# Minibinder variants against a DUF86 protein

The target is a DUF86 domain-containing protein from Sulfolobaceae.

Target sequence: MSTRFWLLYKNIEKGTKVSLDEFSENKELNYEVRNSSLSLYRDVITEASRIVNESEDSKIIWELLRRNIISVSLAQELIDISKIIANIFSIDDAVIYSMLVRIMEDLEELYFSIQKYLSSNA

Starting binder sequence: SEEKIREFRERAKAVLRAIHAVQEEILRQAREEGGEEAERRARVALRALRRVNIAFSALVLGRLRALLKE

The two are predicted to dock like this:
């Protein structure tokens, strides 16, 4: 999990290091960024699903909030991200490019919130 | 309207290009100066730019949602 998490995180970060035009033109990078965003989201949400015993993304996110594992603001961000992820391969290049930093930071925050919860409730 | 959405997307692309250009200039200046102090100053500036990017992302999503409701 942790090694794979940081590999996927760094793949998304590659998109932030190029211009929008480069991101749009480099099909390999574009795919890698979109696919890594999907994979990272799915990995962290799947772990959360096991903790809260829910299967639908919105229910998982709201149960995390109800249990005080994440903040209201992070929960709202994750709802936005879940909608972006649902259309990850069809969403406009400019829209996904503008979201990369949010995706990285929000999923990192979720990852550490889960790890903190697990270490406290072993 | 589709016209307003297209116009907003073009304006958003211009802002995204500008943010990246500032990022590259910060990095270029740090490489030219060199040293630990230049690196530290660049990291501070890039963190600030990251906050600008995050705020702009929220504006983009909010405006697009509003235009889709028209």
């Amino acid at each position: 999990m942790s090694t794979r998490f940081w590999l996927l995180y760094k793949n998304i970060e590659k998109g932030t290091k190029v211009s929008l035009d480069e991101f749009s033109e480099n099909k390999e990078l574009n795919y890698e960024v979109r696919n890594s965003s999907l994979s990272l989201y799915r990995d962290v949400i799947t772990e959360a699903s096991r903790i809260v015993n829910e299967s639908e993304d919105s229910k998982i996110i709201w149960e995390l909030l109800r249990r005080n594992i994440i903040s209201v603001s992070l929960a709202q961000e994750l709802i936005d991200i879940s909608k972006i992820i649902a259309n990850i391969f069809s969403i406009d290049d400019a829209v996904i490019y503008s979201m990369l930093v949010r995706i990285m930071e929000d999923l990192e925050e979720l990852y550490f919130s889960i790890q903190k919860y697990l270490s406290s409730n072993a | 309207s589709e016209e307003k959405i297209r116009e907003f997307r073009e304006r958003a692309k211009a802002v995204l290009r500008a943010i990246h250009a500032v990022q590259e200039e910060i990095l270029r200046q740090a490489r030219e100066e060199g040293g630990e102090e230049a690196e530290r100053r660049a990291r501070v500036a890039l963190r600030a730019l990251r906050r600008v990017n995050i705020a702009f992302s929220a504006l983009v999503l909010g405006r697009l949602r509003a235009l889709l409701k028209e």

All structures and outcomes here are computed predictions, and none has been checked by experiment.

## Candidate 1: S57->T

Q: The starting binder is the first parent, the best design so far. Its S57, in helix 2, rests against target S98 and R102, hydrogen-bonding to R102 and the S98 backbone. How does threonine compare?

A: Predicted binding is greatly reduced, and no reliable bound arrangement emerges. Threonine keeps the hydroxyl, so its extra methyl group probably crowds a tight spot.

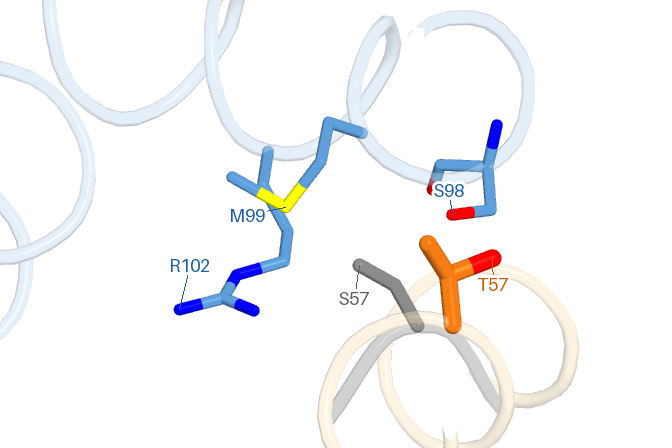
S57->T overlaid on the parent's pose, with the old side chain gray, the new one orange, and target S98, M99 and R102 blue. The close-ups each come from a single predicted structure, whose polar contacts are dashed; a bond that most other predictions lack is treated as absent in the text.

## Candidate 2: R9->N

Q: Binder R9, in helix 1, only grazes target D92. What happens with asparagine?

A: The candidate is inferior by the score, and its placement is uncertain. So faint a contact explains little, though asparagine's low helix propensity may contribute.

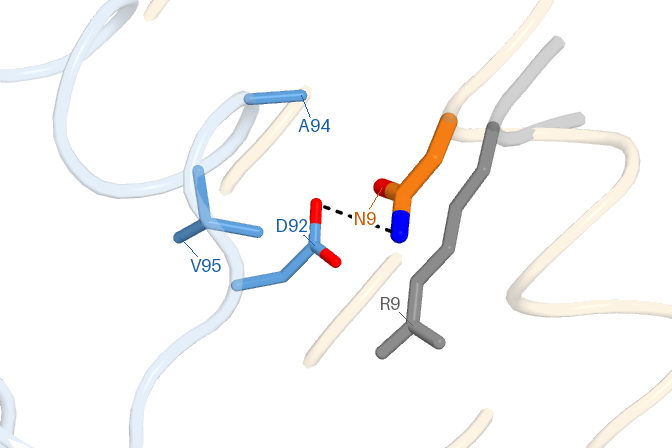
R9->N beside target D92, A94 and V95.

## Candidate 3: L16->Y and R17->Y

Q: In binder helix 1, L16 nestles among target L20, A94, Y97 and S98, while binder R17 forms a salt bridge with target D21. What if both become tyrosine?

A: Predicted binding is sharply reduced, leaving no dependable pose. One ring may overfill the leucine's space, and the other cannot form the salt bridge, but this candidate does not separate their effects.

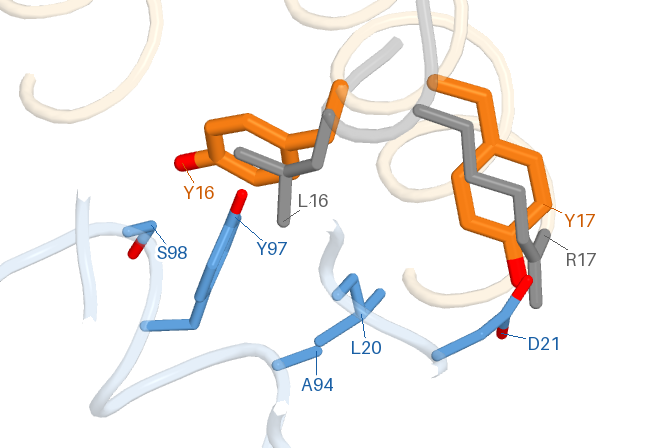
L16->Y and R17->Y on the parent's pose, with target L20, D21, A94, Y97 and S98.

## Candidate 4: R17->H

Q: How does the binder fare when only R17, the partner of target D21, is swapped for histidine?

A: It is far inferior by the score and cannot be placed with confidence. Histidine is shorter and mostly neutral, so losing the charge pair is the likely cause.

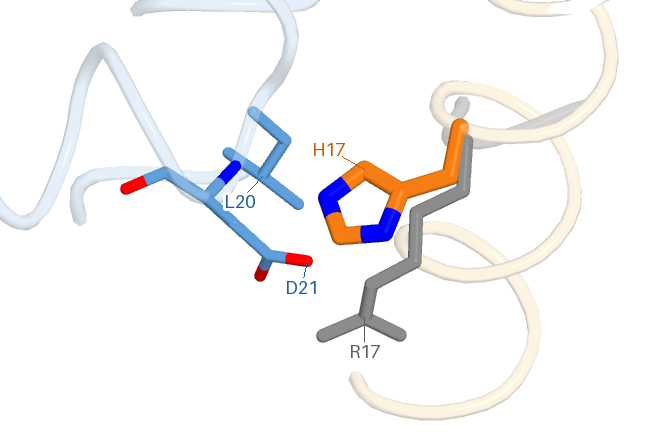
R17->H on the parent's pose, near target L20 and D21.

## Candidate 5: L16->R

Q: Binder L16 lies against target L20, A94, Y97 and S98. What does arginine do in its place?

A: The swap leaves predicted binding much reduced and the complex poorly defined. Burying a long, charged side chain in this largely nonpolar patch is probably costly.

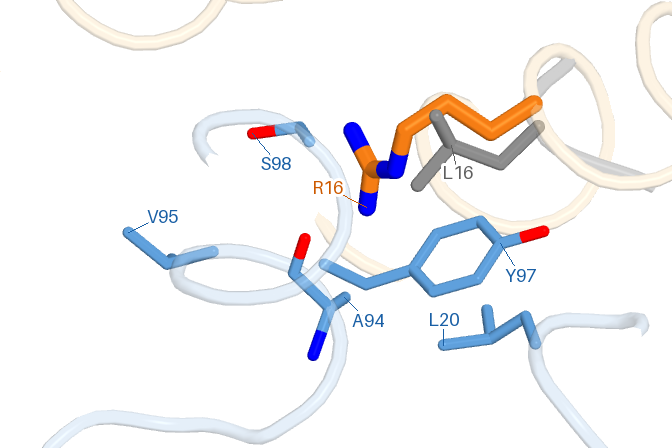
L16->R on the parent's pose, among target L20, A94, Y97 and S98.

## Candidate 6: S57->Y

Q: Binder S57 hydrogen-bonds to target R102 and the backbone of target S98. What follows when it becomes tyrosine?

A: By the score, this candidate is far inferior, and its contacts are uncertain. As with threonine, keeping a hydroxyl is not enough, which suggests that serine's small size matters.

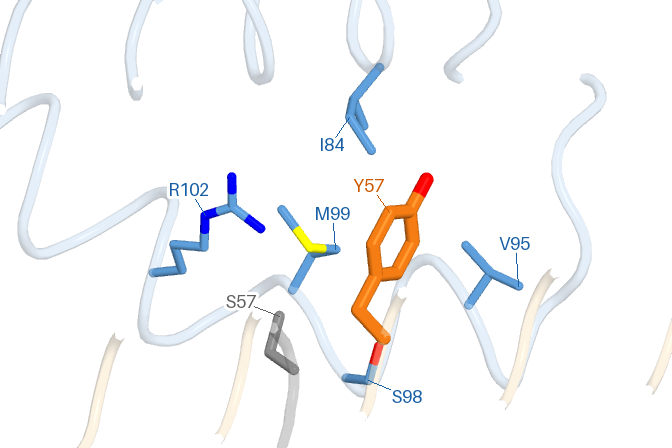
S57->Y with target I84, V95, S98, M99 and R102.

## Candidate 7: I54->P

Q: Binder I54, in helix 2, leans on target V101 and R102. How does proline compare?

A: Predicted binding is heavily reduced, with no trustworthy model of the complex. Proline lacks the backbone amide hydrogen that a helix uses, so it may distort this interface helix.

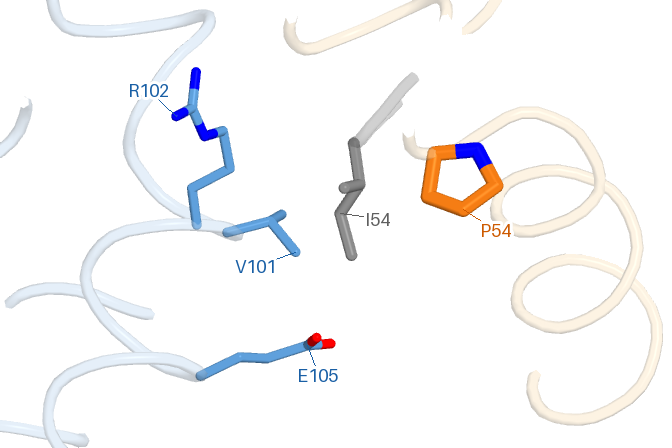
I54->P on the parent's pose, facing target V101, R102 and E105.

## Candidate 8: H20->D

Q: Binder H20, in helix 1, lies against target loop residues V18 and S19 and hydrogen-bonds to their backbone. What is the effect of aspartate?

A: Predicted binding is reduced, and the binder's position becomes unclear. Aspartate is shorter and normally cannot donate a side-chain hydrogen bond, so it probably engages the loop less well.

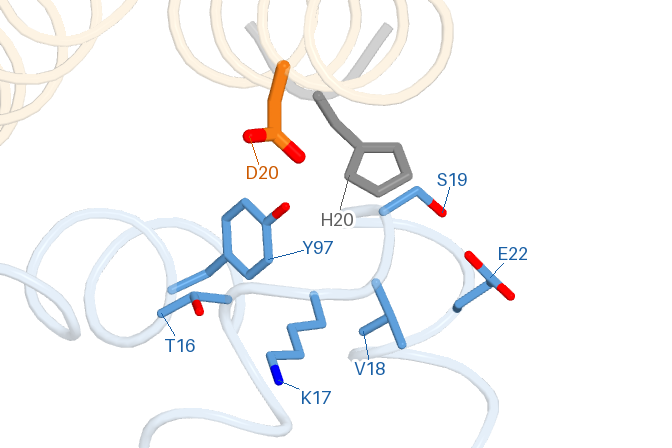
H20->D on the parent's pose, near target V18, S19 and E22.

## Candidate 9: I54->R

Q: What happens when binder I54, which contacts target V101 and R102, becomes arginine?

A: Predicted binding is greatly improved, and this candidate becomes the parent. Binder R54 keeps those contacts and adds salt bridges to target E77, E105 and D106. Its hydrocarbon stem seems to stand in for isoleucine while its tip reaches the acidic cluster, apparently outweighing repulsion from nearby target R102.

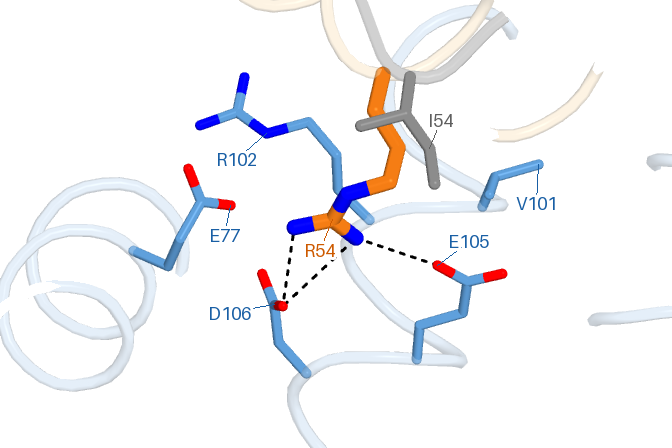
I54->R with target E77, V101, R102, E105 and D106.

## Candidate 10: A58->R

Q: One turn further along helix 2, binder A58 just brushes target R102. How does arginine fare here?

A: It is superior by the score, so the parent now carries I54->R and A58->R. Binder R58 forms a salt bridge with target E77 and lies against target R102, despite their like charges. Elsewhere, binder R17 gains packing against target D21, and binder R54 eases away from the charge of target R102. The added salt bridge is the likeliest source of the gain.

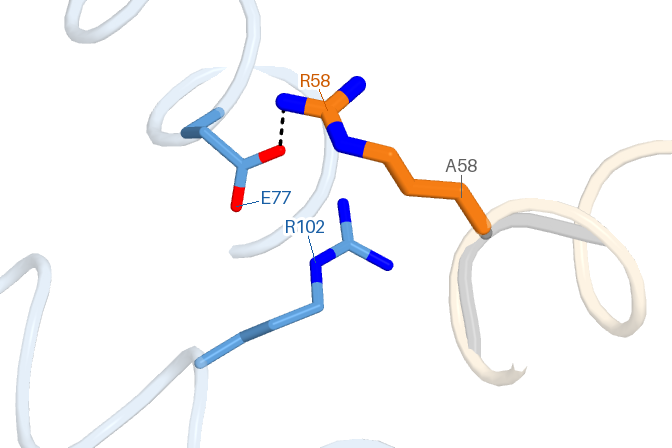
A58->R beside target E77 and R102.

## Candidate 11: N53->D

Q: Binder N53, in helix 2, makes only glancing contact with target S98 and V101. What does aspartate change?

A: Predicted binding is strongly reduced, and no convincing pose remains. The two side chains are similar in size, so charge is the suspect. An acid may be repelled by the target's acidic cluster or divert neighboring binder arginines from it.

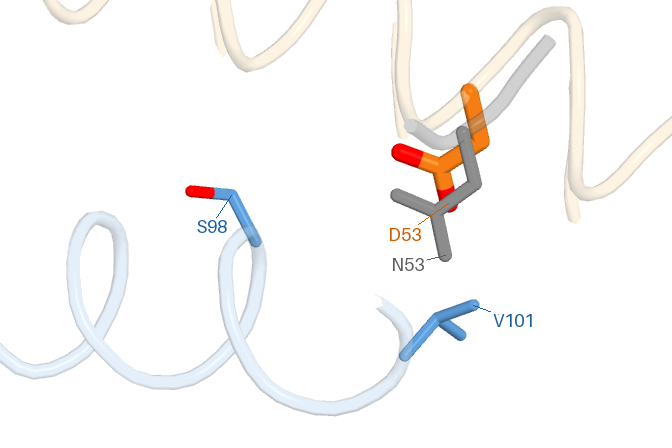
N53->D on the parent's pose, near target S98 and V101.

## Candidate 12: R9->L and N53->K

Q: In the current parent, binder R9 forms a salt bridge with target D92, while binder N53 skims target S98 and V101. What comes of leucine at 9 together with lysine at 53?

A: Predicted binding is improved, and both swaps pass into the parent. Binder L9 gives up the salt bridge and only grazes target D92 and V95, while binder K53 settles against target V101. Lysine's reach and charge may suit this region, and leucine, unlike asparagine, favors a helix. Neither swap is tested alone, so neither can take the credit.

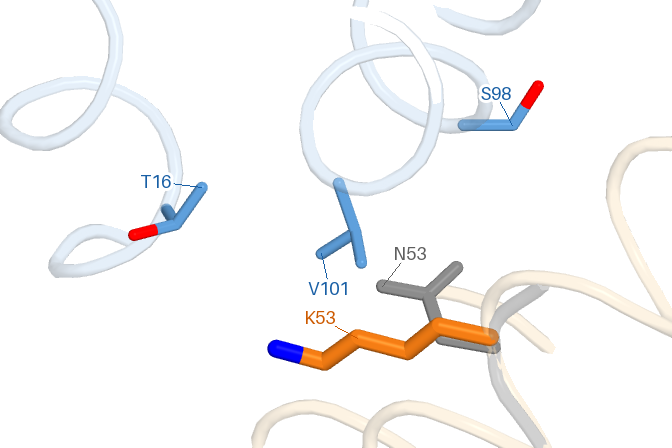
N53->K with target T16, S98 and V101.

## Candidate 13: K13->L

Q: Binder K13, in helix 1, rests on target L20 and A94. How does leucine compare?

A: The candidate is far inferior by the score, with no credible placement. The contacts do not explain this, since leucine should suit such nonpolar partners. Lysine's charge or unbranched shape may matter.

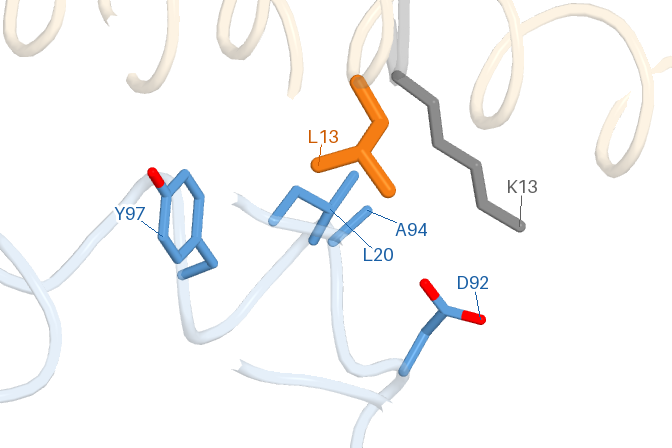
K13->L on the parent's pose, with target L20, D92, A94 and Y97.

## Candidate 14: L16->V

Q: What if binder L16, surrounded by target L20, A94, Y97 and S98, becomes valine?

A: Predicted binding is greatly reduced, and the new contacts cannot be assigned. Valine is nonpolar but shorter and less suited to a helix. Taken with the other swaps here, this suggests that the patch selects for shape as well as hydrophobicity.

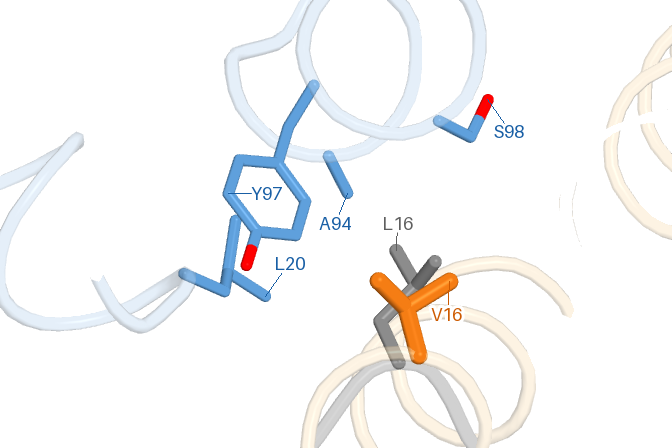
L16->V on the parent's pose, among target L20, A94, Y97 and S98.

## Candidate 15: H20->S

Q: Binder H20 touches target V18 and S19 and hydrogen-bonds to their backbone. What does serine do there?

A: Serine proves far inferior by the score, leaving the pose in doubt. Like aspartate, it is polar but probably too short to replace the ring's packing and hydrogen bonds.

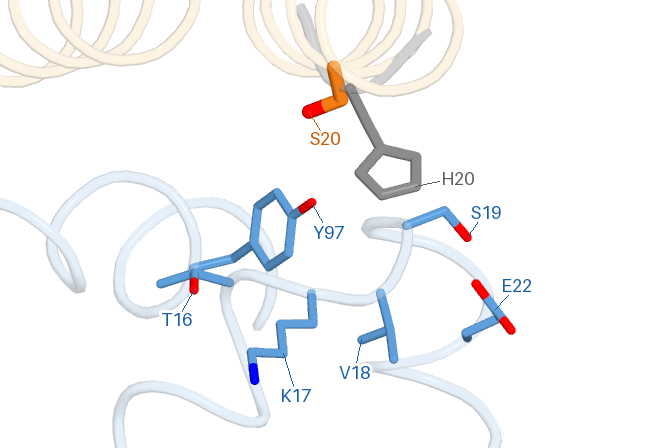
H20->S on the parent's pose, near target V18, S19 and Y97.

## Candidate 16: R54->W and S57->I

Q: Binder R54 pairs with target E77, E105 and D106 and lies over target V101 and R102. Binder S57 touches target S98 and hydrogen-bonds to target R102. How do tryptophan at 54 and isoleucine at 57 fare?

A: Together they leave predicted binding much reduced, without a reliable complex. Tryptophan cannot form salt bridges, and isoleucine adds bulk while removing a hydroxyl. Either or both could be responsible.

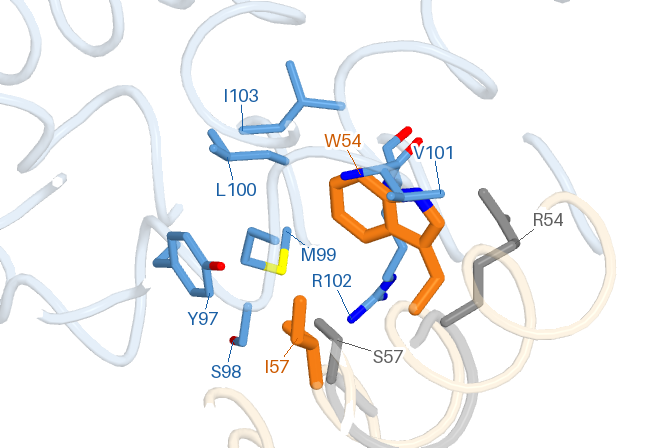
R54->W and S57->I on the parent's pose, with target S98, M99, V101 and R102.

## Candidate 17: R51->K

Q: Binder R51, in helix 2, has no lasting contact with the target. What is the effect of lysine?

A: Predicted binding is essentially unchanged, and the parent is kept. Binder K51 also finds no consistent partner, although binder R54 is no longer close to the charge of target R102. Keeping a positive charge outside the contact surface probably disturbs little.

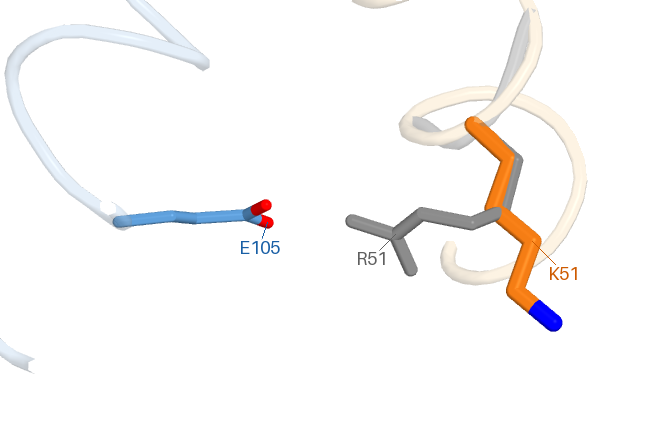
R51->K shown with target E105.

## Candidate 18: L61->A

Q: Binder L61, in helix 2, sits against target D80, I84 and M99. What happens with alanine?

A: The candidate is about level with the parent by the score, and the swap is not carried forward. Binder A61 makes no persistent contact, and the salt bridge from binder R65 to target D80 also disappears. These losses do not explain the tie, though this edge of the interface may simply contribute little.

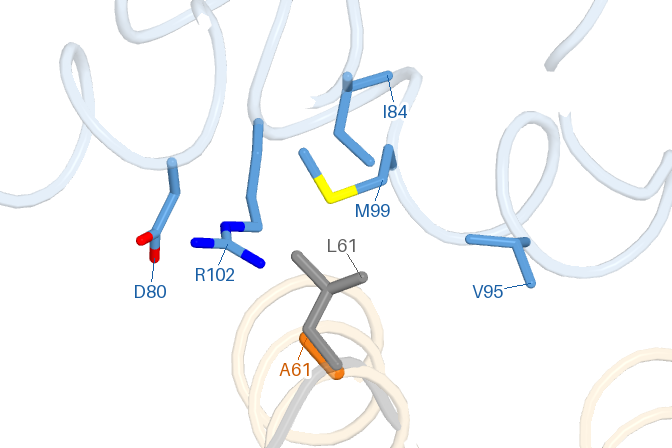
L61->A with target D80, I84 and M99.

## The overall best design

Candidate 12 ranks highest. It carries R9->L, N53->K, I54->R and A58->R, its predicted binding is greatly improved over the start, and its interface is modelled with confidence.

Final binder sequence: SEEKIREFLERAKAVLRAIHAVQEEILRQAREEGGEEAERRARVALRALRRVKRAFSRLVLGRLRALLKE

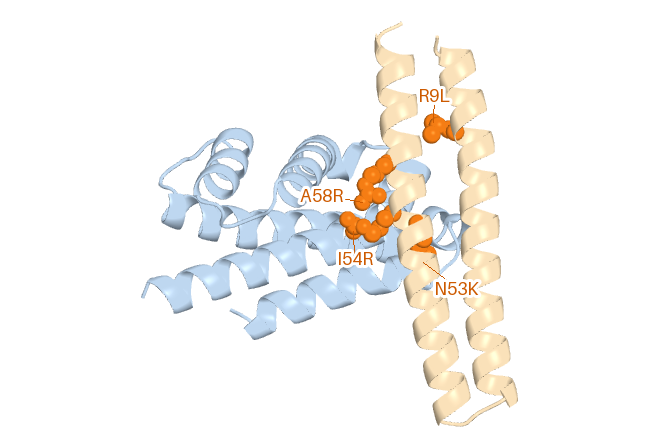
The whole final complex, with the target pale blue, the binder pale orange, and side chains that differ from the start as orange spheres.

## What this target wants from a binder

On binder helix 1, the predictions favor lysine at 13 and leucine at 16 against the patch around target L20 and A94. They also favor arginine at 17 to pair with target D21, and histidine at 20 to hold the backbone of target V18 and S19.

On binder helix 2, they favor long, positive side chains: arginine at 54 for target E77, E105 and D106, and arginine at 58 for target E77. Lysine at binder position 53 and leucine at 9 are supported only as a pair. Position 57 does best as a small serine against target S98 and R102, while 51 tolerates lysine and 61 tolerates alanine.

The predictions disfavor extra bulk at binder position 57, proline at 54, an acid at 53 and asparagine at 9. They also argue against leucine at 13, arginine or valine at 16, loss of the positive charge at 17, and short polar side chains at 20.